# Design review: a nanobody against an Imm51 family immunity protein

The starting design was a 124-residue nanobody that lay across strands and neighbouring loops of its target, an Imm51 family immunity protein from Actinomycetes. All structures and binding outcomes described here were computed, not measured.

Target sequence: MAESIQVHRVPRQGYDCTFYCGALGADAAIHHEGHEPNGYFLEGLLRYLDPDLAEAVELDSEAGMFSVFGKRRQMKKVQRLLSPYLHDGDRVTTALRAAEAENFQFDD

Starting design: QVQLQESGGGLVQAGGSLKLSCTASGLIDDIHLMGWFRQIARKKREFVASIYADDDTTNYLDSVKGRFIISRDDAKNTLYLQMNSLKPEDTAVYYCAAIAITLVGGKNKAYLYWGQGTQVTVSS

The predicted pose of the binder on its target:
Amino acid sequence: MAESIQVHRVPRQGYDCTFYCGALGADAAIHHEGHEPNGYFLEGLLRYLDPDLAEAVELDSEAGMFSVFGKRRQMKKVQRLLSPYLHDGDRVTTALRAAEAENFQFDD
Amino acid sequence: QVQLQESGGGLVQAGGSLKLSCTASGLIDDIHLMGWFRQIARKKREFVASIYADDDTTNYLDSVKGRFIISRDDAKNTLYLQMNSLKPEDTAVYYCAAIAITLVGGKNKAYLYWGQGTQVTVSS
């Protein structure tokens, strides 16, 4: 199983969570639910799980990568919120169906 | 503004070893993370290994852990993948990747770059 989210230091004395998309254990389940498991989708998942955090951090993802910047405590929370979903297809499926029932729009 | 060029692919028998190289050029000071991906025929490109430039933290696909070693040489701006105990299922096109992070207008921006790929073929 590939490693989950890492927190690193960036040039502005802040921190980041940056990693490649396309190699996560939940990718197949995300596809099955009609989404692309790309950086845009993961930003959407963050917005669904913690909208206040998502608004407070810098989001700069694209199709091939997830990339988020902020303070160390914010990045640790991003890591904690997303990590359980990246390799657990059942958990992500449950979240996606709940989000659909709430009419939440992922930008994937 | 980062160019990546892979080399070192080829044909090798099962159980053998091969070392891939990827030379980075251009605006390489901003490289934050480098990695290797592979594309097995008729499948999506899959993550193989990555290494962070700041602390050399590595990550590996579970099926290659213990057999493949990612490393880099800062002086040569070169990323390596040492592939040992090769199996026929490791046959793929291997791609070098880099993520650079820089400041644009006072904000952090992340950019993803890919090489052109190098073929690795492992025969039985």

Numbering is sequential along each chain and follows no antibody scheme. Binder Leu33, Phe37, Ala97, Ile99 and Leu112 gathered around target Tyr20. In the binder's CDR1, His32 hydrogen-bonded to target Asp16, and in CDR2, Tyr52 bonded to the backbone of target Thr18. CDR3 extended over target Asp60, Met65 and Phe69.

Each mutant was made from, and compared with, the best binder design at that point, called the parent sequence.

## 1. p.Tyr52Phe and p.Ala98Gly

When p.Tyr52Phe and p.Ala98Gly were introduced into the parent sequence, predicted binding was greatly weakened. Binder Tyr52 had rested against target Gln6 and His8 while bonding to the Thr18 backbone, and binder Ala98 had only grazed target Tyr20. The mutant could not be placed reliably and was dropped. Losing the hydroxyl or loosening CDR3 with glycine may have been responsible.

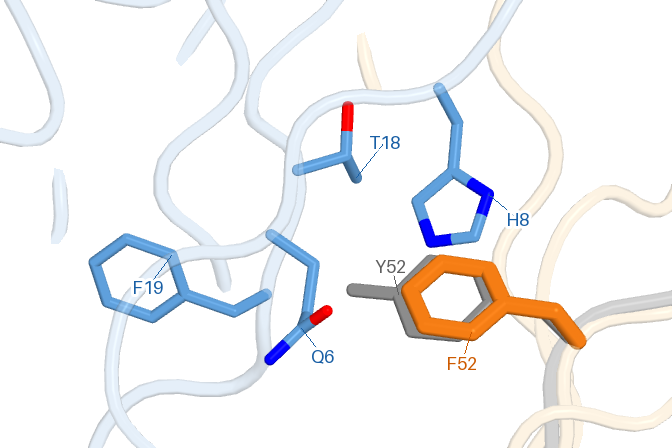
p.Tyr52Phe overlaid on the parent pose near target Gln6, His8 and Thr18, with the old side chain gray, the new one orange and target residues blue. Dashes in these pictures mark polar contacts in a single prediction; the text counts only contacts that most of the models share.

## 2. p.Ile99Leu and p.Leu112Phe

The predicted effect of p.Ile99Leu and p.Leu112Phe on binding, judged against the parent sequence, was a large reduction. Both original residues had contacted target Tyr20, and the mutant had no dependable binding mode. Since both changes preserved hydrophobicity, shape was a plausible problem. Neither was kept.

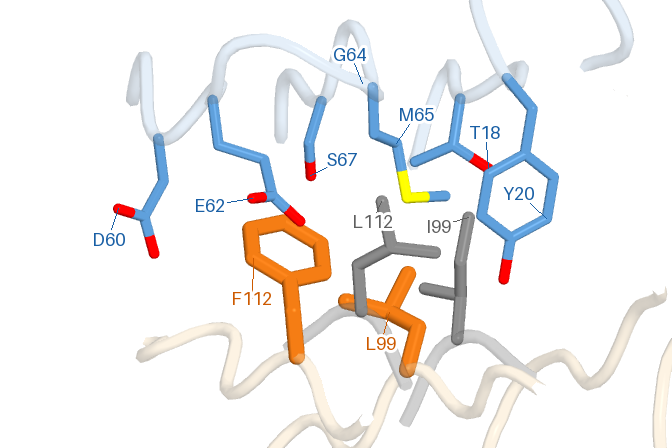
p.Ile99Leu and p.Leu112Phe with target Thr18, Tyr20, Gly64 and Met65.

## 3. p.Ile99Thr and p.Asn108Pro

The mutant carrying p.Ile99Thr and p.Asn108Pro looked, in prediction, like a far better binder than the parent sequence. Binder Thr99 gave up isoleucine's contact with target Thr18 but stayed against Tyr20 and Met65, and hydrogen-bonded to Tyr20 through both side chain and backbone. Binder Pro108 retained the contact with target Phe69 and also reached Gln13. Elsewhere, binder Leu33 gained a backbone bond to target Tyr20, while binder Ala97 stopped packing against that residue.

Threonine probably suited a tyrosine that offers both a ring and a polar group, and proline may have stiffened CDR3. Their contributions could not be separated, and both were carried forward.

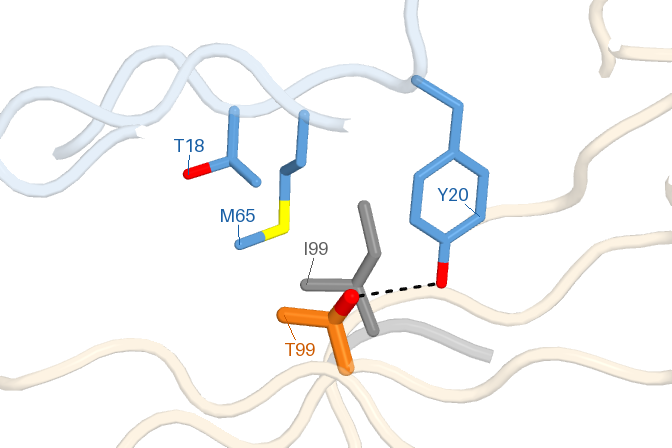
p.Ile99Thr with target Thr18, Tyr20 and Met65.

## 4. p.Gly35Ser and p.Ala110Thr

With p.Gly35Ser and p.Ala110Thr added to the parent sequence, modelled binding was much weaker. Binder Gly35 had lain at the edge of target Tyr20, while binder Ala110 had touched target Phe69 and bonded through its backbone to Asp60. No convincing complex emerged, perhaps because one or both sites lacked room for more bulk. The parent stood.

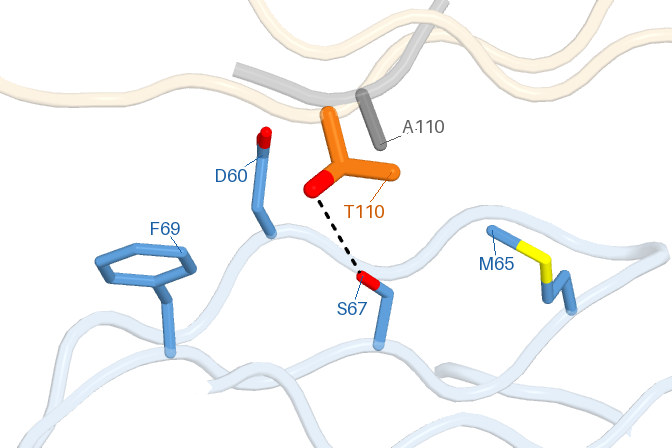
p.Ala110Thr with target Asp60, Met65, Ser67 and Phe69.

## 5. p.Ser50Gln and p.Lys107Thr

The computed effect of p.Ser50Gln and p.Lys107Thr was a steep reduction in binding relative to the parent sequence. Binder Ser50 had sat against target Tyr20, and binder Lys107 had just brushed target Glu58. Glutamine may have been too long beside the tyrosine, although the mutant's placement was too uncertain to tell. Both changes were discarded.

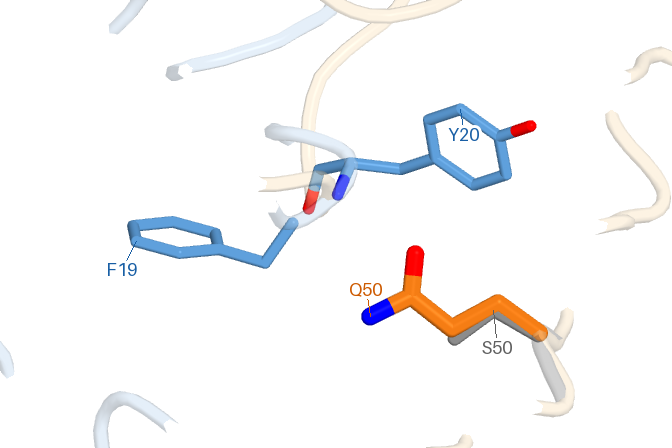
p.Ser50Gln overlaid on the parent pose, with target Phe19 and Tyr20.

## 6. p.Thr57Ile and p.Lys109Arg

The p.Thr57Ile and p.Lys109Arg mutant was predicted to be a better binder than the parent sequence. Marginal contacts became definite: binder Ile57 settled against target Gln6, and binder Arg109 formed a salt bridge with target Asp60. Binder Asp55 also gained a hydrogen bond to target His8. Isoleucine's larger nonpolar surface or arginine's broad charged group may have closed a gap. Both changes joined the parent.

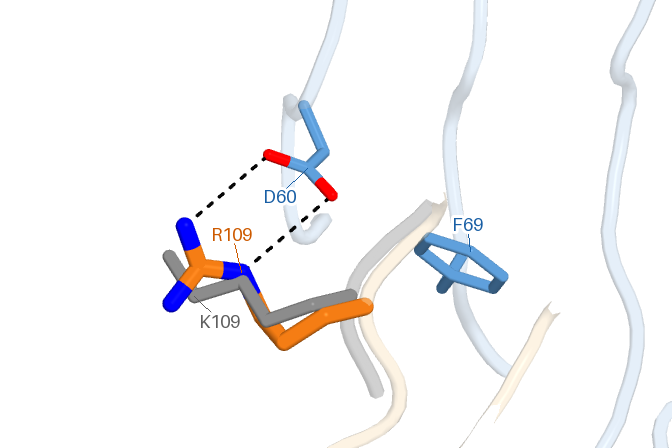
p.Lys109Arg with target Asp60 and Phe69.

## 7. p.Ile57Leu and p.Asn59Asp

When p.Ile57Leu and p.Asn59Asp were made in the parent sequence, predicted binding fell sharply. Binder Leu57 still met target Gln6. Binder Asn59 had only skimmed the target's N-terminal residues, but aspartate put a negative charge against target Glu3. Repulsion was the likelier explanation, though leucine could not be excluded. Neither change was retained.

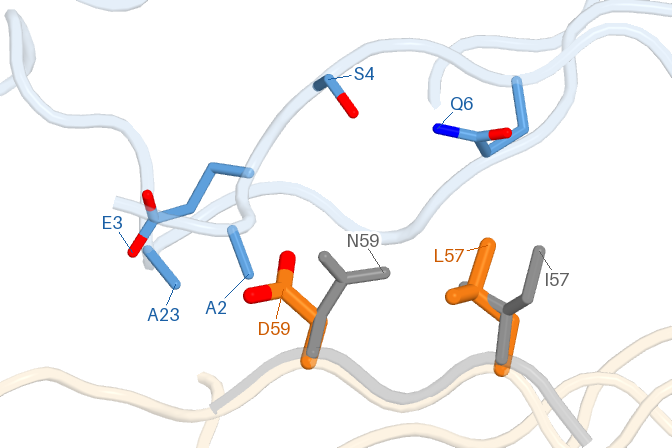
p.Ile57Leu and p.Asn59Asp with target Ala2, Glu3, Ser4 and Gln6.

## 8. p.Gly35Thr and p.Pro108Lys

Judged against the parent sequence, p.Gly35Thr and p.Pro108Lys brought a large reduction in modelled binding. The mutant found no settled position and was set aside. Threonine may have crowded target Tyr20, while lysine removed the rigid proline ring that had lain against target Gln13 and Phe69.

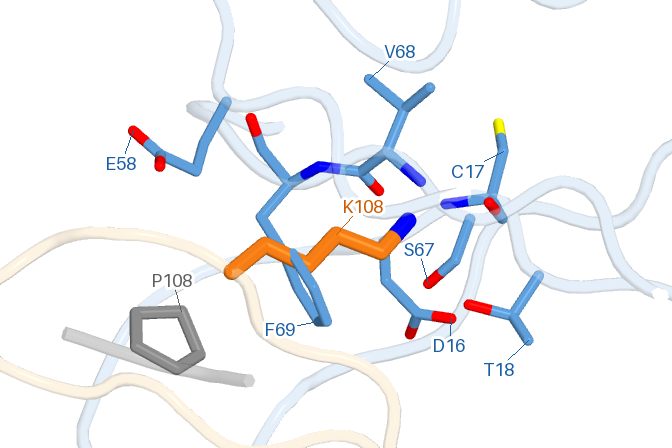
p.Pro108Lys overlaid on the parent pose, with target Asp16, Glu58 and Phe69.

## 9. p.Asn59Met and p.Ala110Gly

The p.Asn59Met and p.Ala110Gly mutant looked like a much worse binder than the parent sequence in the model. Its orientation was unresolved, and it was dropped. Glycine removed the methyl group beside target Phe69 and may have loosened the backbone that bonded to target Asp60. The faint contacts of binder Asn59 said little about methionine's part.

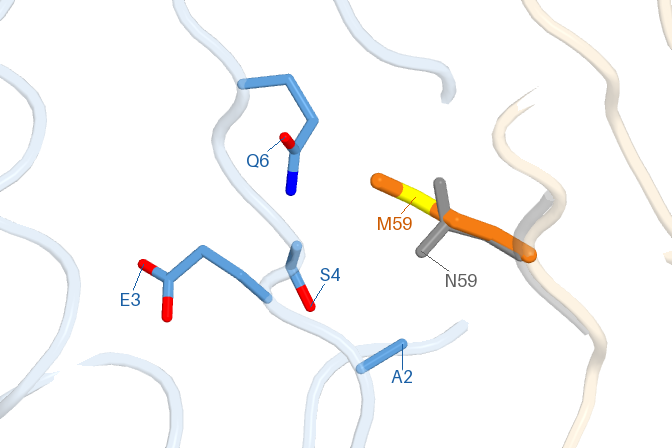
p.Asn59Met overlaid on the parent pose, with target Ala2, Glu3 and Ser4.

## 10. p.Thr58Val and p.Pro108Phe

Introducing p.Thr58Val and p.Pro108Phe into the parent sequence greatly weakened computed binding. Binder Thr58 had made no lasting target contact, so suspicion fell on replacing the compact proline beside target Phe69 with a bulky aromatic. No trustworthy complex was available to confirm this, and the parent remained.

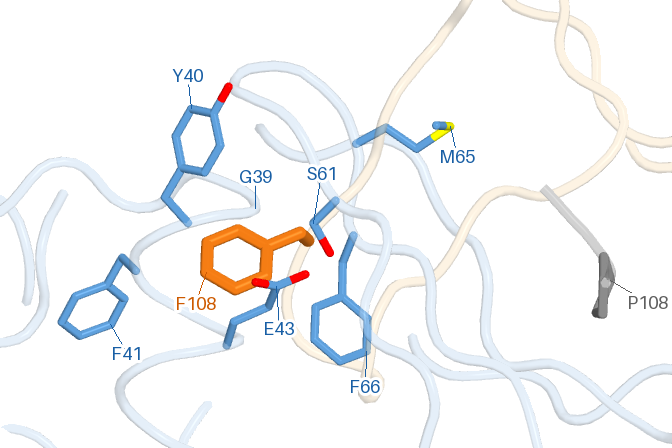
p.Pro108Phe overlaid on the parent pose, with target Tyr40, Phe41, Met65 and Phe66.

## 11. p.Tyr52Trp and p.Thr99Val

The expected effect of p.Tyr52Trp and p.Thr99Val on binding was a large reduction from the parent sequence. Valine resembles threonine in shape but lacks the hydroxyl that had bonded to target Tyr20. Tryptophan added bulk and removed the hydroxyl facing the target's Thr18 backbone. Either loss could explain why the mutant had no clear docking position, and it was not kept.

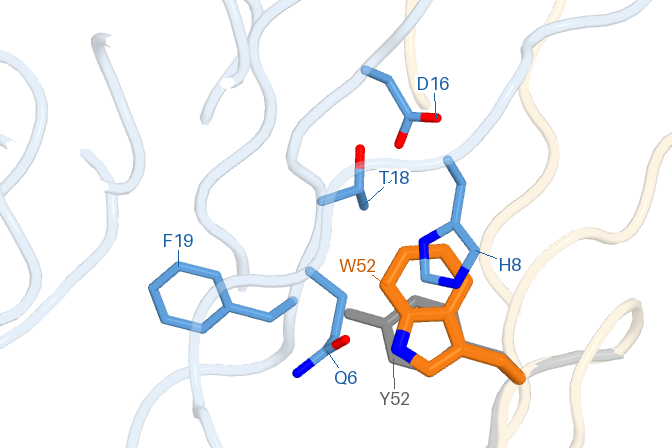
p.Tyr52Trp overlaid on the parent pose, with target Gln6, His8 and Thr18.

## 12. p.Gly35Val and p.Ser50Ile

The p.Gly35Val and p.Ser50Ile mutant was modelled as a far poorer binder than the parent sequence. Both small original residues had bordered target Tyr20, so branched replacements plausibly filled space that its ring needed. No reliable arrangement was found, and the parent was retained.

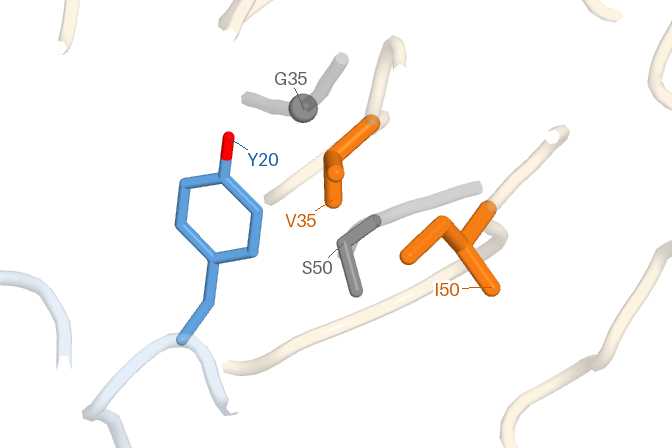
p.Gly35Val and p.Ser50Ile with target Tyr20.

## 13. p.Arg109Trp and p.Leu112Phe

When the parent sequence received p.Arg109Trp and p.Leu112Phe, predicted binding was severely weakened. Tryptophan could not reproduce the salt bridge to target Asp60, and phenylalanine may have fitted poorly where leucine had met target Tyr20, Glu62 and Met65. Like the earlier mutant containing p.Leu112Phe, this one lacked a credible placement and was discarded.

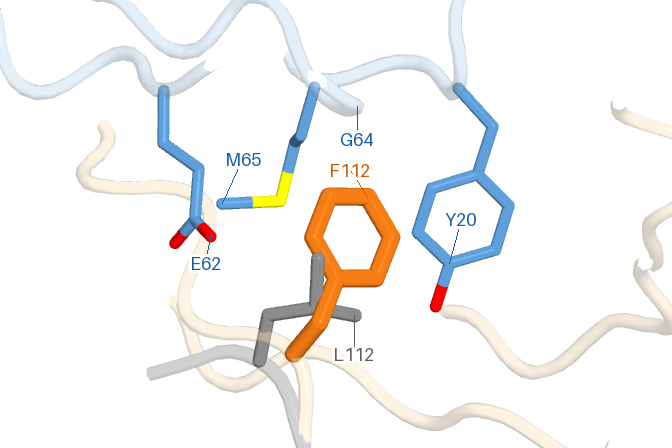
p.Leu112Phe overlaid on the parent pose, with target Tyr20, Glu62 and Met65.

## 14. p.Gly106Asp and p.Pro108Gly

The effect of p.Gly106Asp and p.Pro108Gly, relative to the parent sequence, was a large drop in predicted binding. Binder Gly106 had scarcely reached target Gln13, whereas binder Pro108 had leaned on target Gln13 and Phe69. Moving a flexible glycine and removing proline may have reshaped CDR3. The complex was poorly defined, and neither change survived.

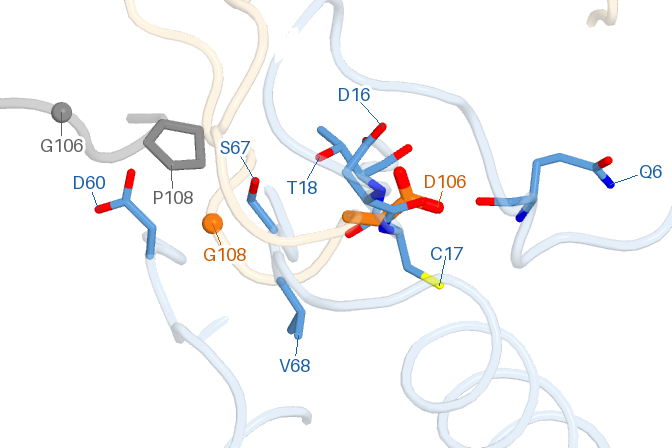
p.Gly106Asp and p.Pro108Gly overlaid on the parent pose, with target Asp16, Thr18, Asp60 and Ser67.

## 15. p.Ile28Thr and p.Tyr111Ser

The p.Ile28Thr and p.Tyr111Ser mutant looked like a better binder than the parent sequence in prediction. Neither position touched the target consistently before or after, and binder Pro108 lost its contact with target Gln13. The contacts therefore did not explain the gain. Both smaller, polar residues were carried forward.

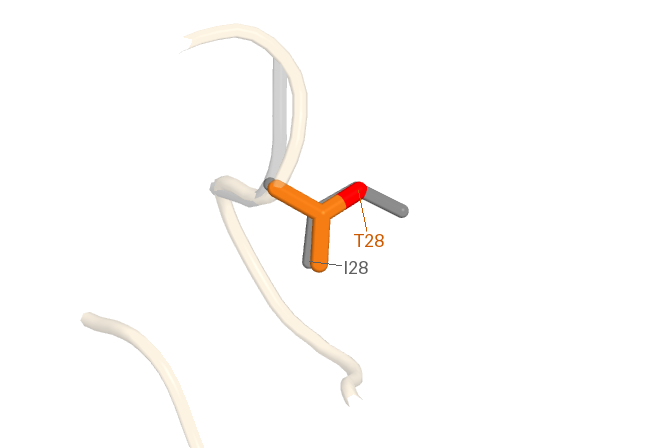
p.Ile28Thr, with no target residue close enough to be drawn.

## 16. p.Ser50Ile and p.Tyr52Asp

When p.Ser50Ile and p.Tyr52Asp entered the parent sequence, modelled binding became much weaker. Isoleucine may have crowded target Tyr20, and aspartate removed the ring that had covered target Gln6, His8 and Thr18. The mutant could not be positioned with any certainty and was rejected.

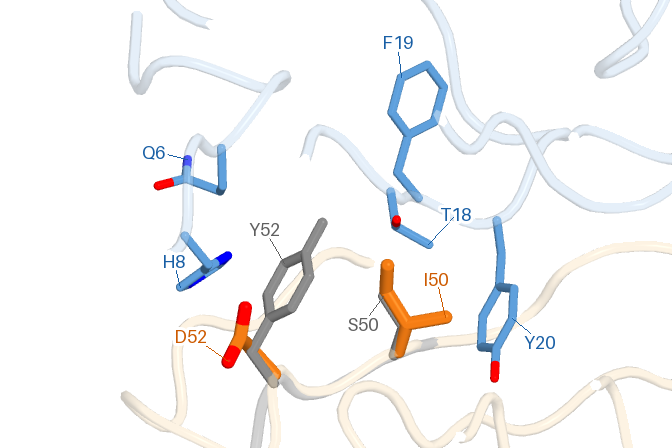
p.Ser50Ile and p.Tyr52Asp overlaid on the parent pose, with target Gln6, His8, Thr18 and Tyr20.

## 17. p.Tyr52Glu and p.Asp55Thr

The predicted effect of p.Tyr52Glu and p.Asp55Thr on binding, against the parent sequence, was a large reduction. Binder Glu52 still touched target His8 but lost tyrosine's contacts with Gln6 and Thr18, including the backbone bond. Binder Thr55 lost aspartate's bond to target His8, and CDR1 packing against target Asp16 and Thr18 also thinned. These combined losses probably accounted for the result. The parent was kept.

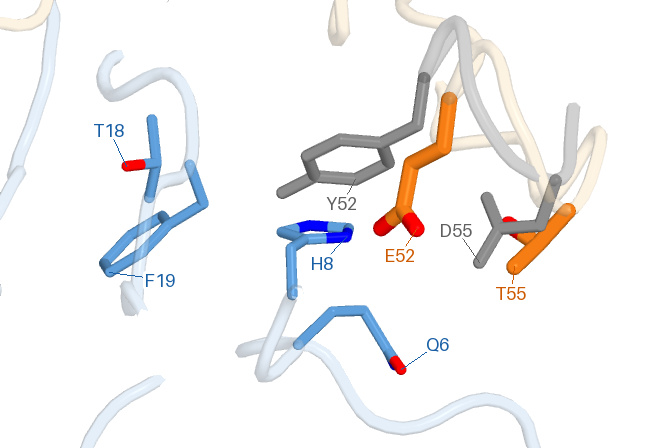
p.Tyr52Glu and p.Asp55Thr with target Gln6, His8 and Thr18.

## 18. p.Gly35Trp and p.Ile57Gln

The p.Gly35Trp and p.Ile57Gln mutant was computed to be a far worse binder than the parent sequence. Tryptophan probably left too little room for target Tyr20, while glutamine replaced the nonpolar side chain against target Gln6. No well-supported complex resulted, and neither change was adopted.

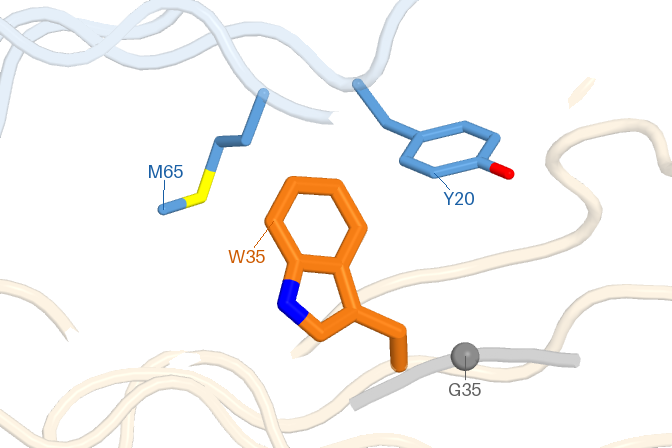
p.Gly35Trp with target Tyr20 and Met65.

## The final design and what the target wants

Mutant 15 was the best design overall, with a confidently modelled interface and far better predicted binding than the start. It carried p.Ile28Thr, p.Thr57Ile, p.Ile99Thr, p.Asn108Pro, p.Lys109Arg and p.Tyr111Ser.

Final design: QVQLQESGGGLVQAGGSLKLSCTASGLTDDIHLMGWFRQIARKKREFVASIYADDDITNYLDSVKGRFIISRDDAKNTLYLQMNSLKPEDTAVYYCAATAITLVGGKPRASLYWGQGTQVTVSS

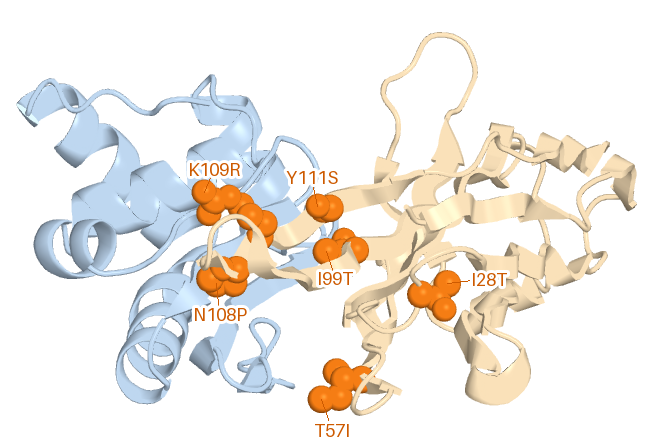
The final complex, with the target pale blue, the binder pale orange and side chains that differ from the start as orange spheres.

Changes always came in pairs, so preferences at single positions remained inferences. Above all, the predictions favored a close fit around target Tyr20. Binder Leu33, Phe37, Phe47 and Leu112 supplied hydrophobic walls, Thr99 and the Leu33 backbone supplied hydrogen bonds, and the small Gly35 and Ser50 appeared to leave room for the ring.

Over target Gln6, His8 and Thr18, they favored the ring and hydroxyl of binder Tyr52, supported by hydrogen-bonding Asp55 and nonpolar Ile57, with binder His32 bonded to target Asp16 nearby. Against target Phe69, they favored the binder's hydrophobic Ile101, rigid Pro108 and small Ala110. Positive charge in CDR3 seemed to suit target Glu58 and Asp60, although the pairing varied: the final model showed binder Lys107 bridging to target Glu58, without the earlier bridge from binder Arg109.

The predictions disfavored mutants that enlarged binder positions 35 or 50, replaced Tyr52, Thr99, Pro108 or Ala110, put phenylalanine at 112, or brought an acidic side chain close to target Glu3.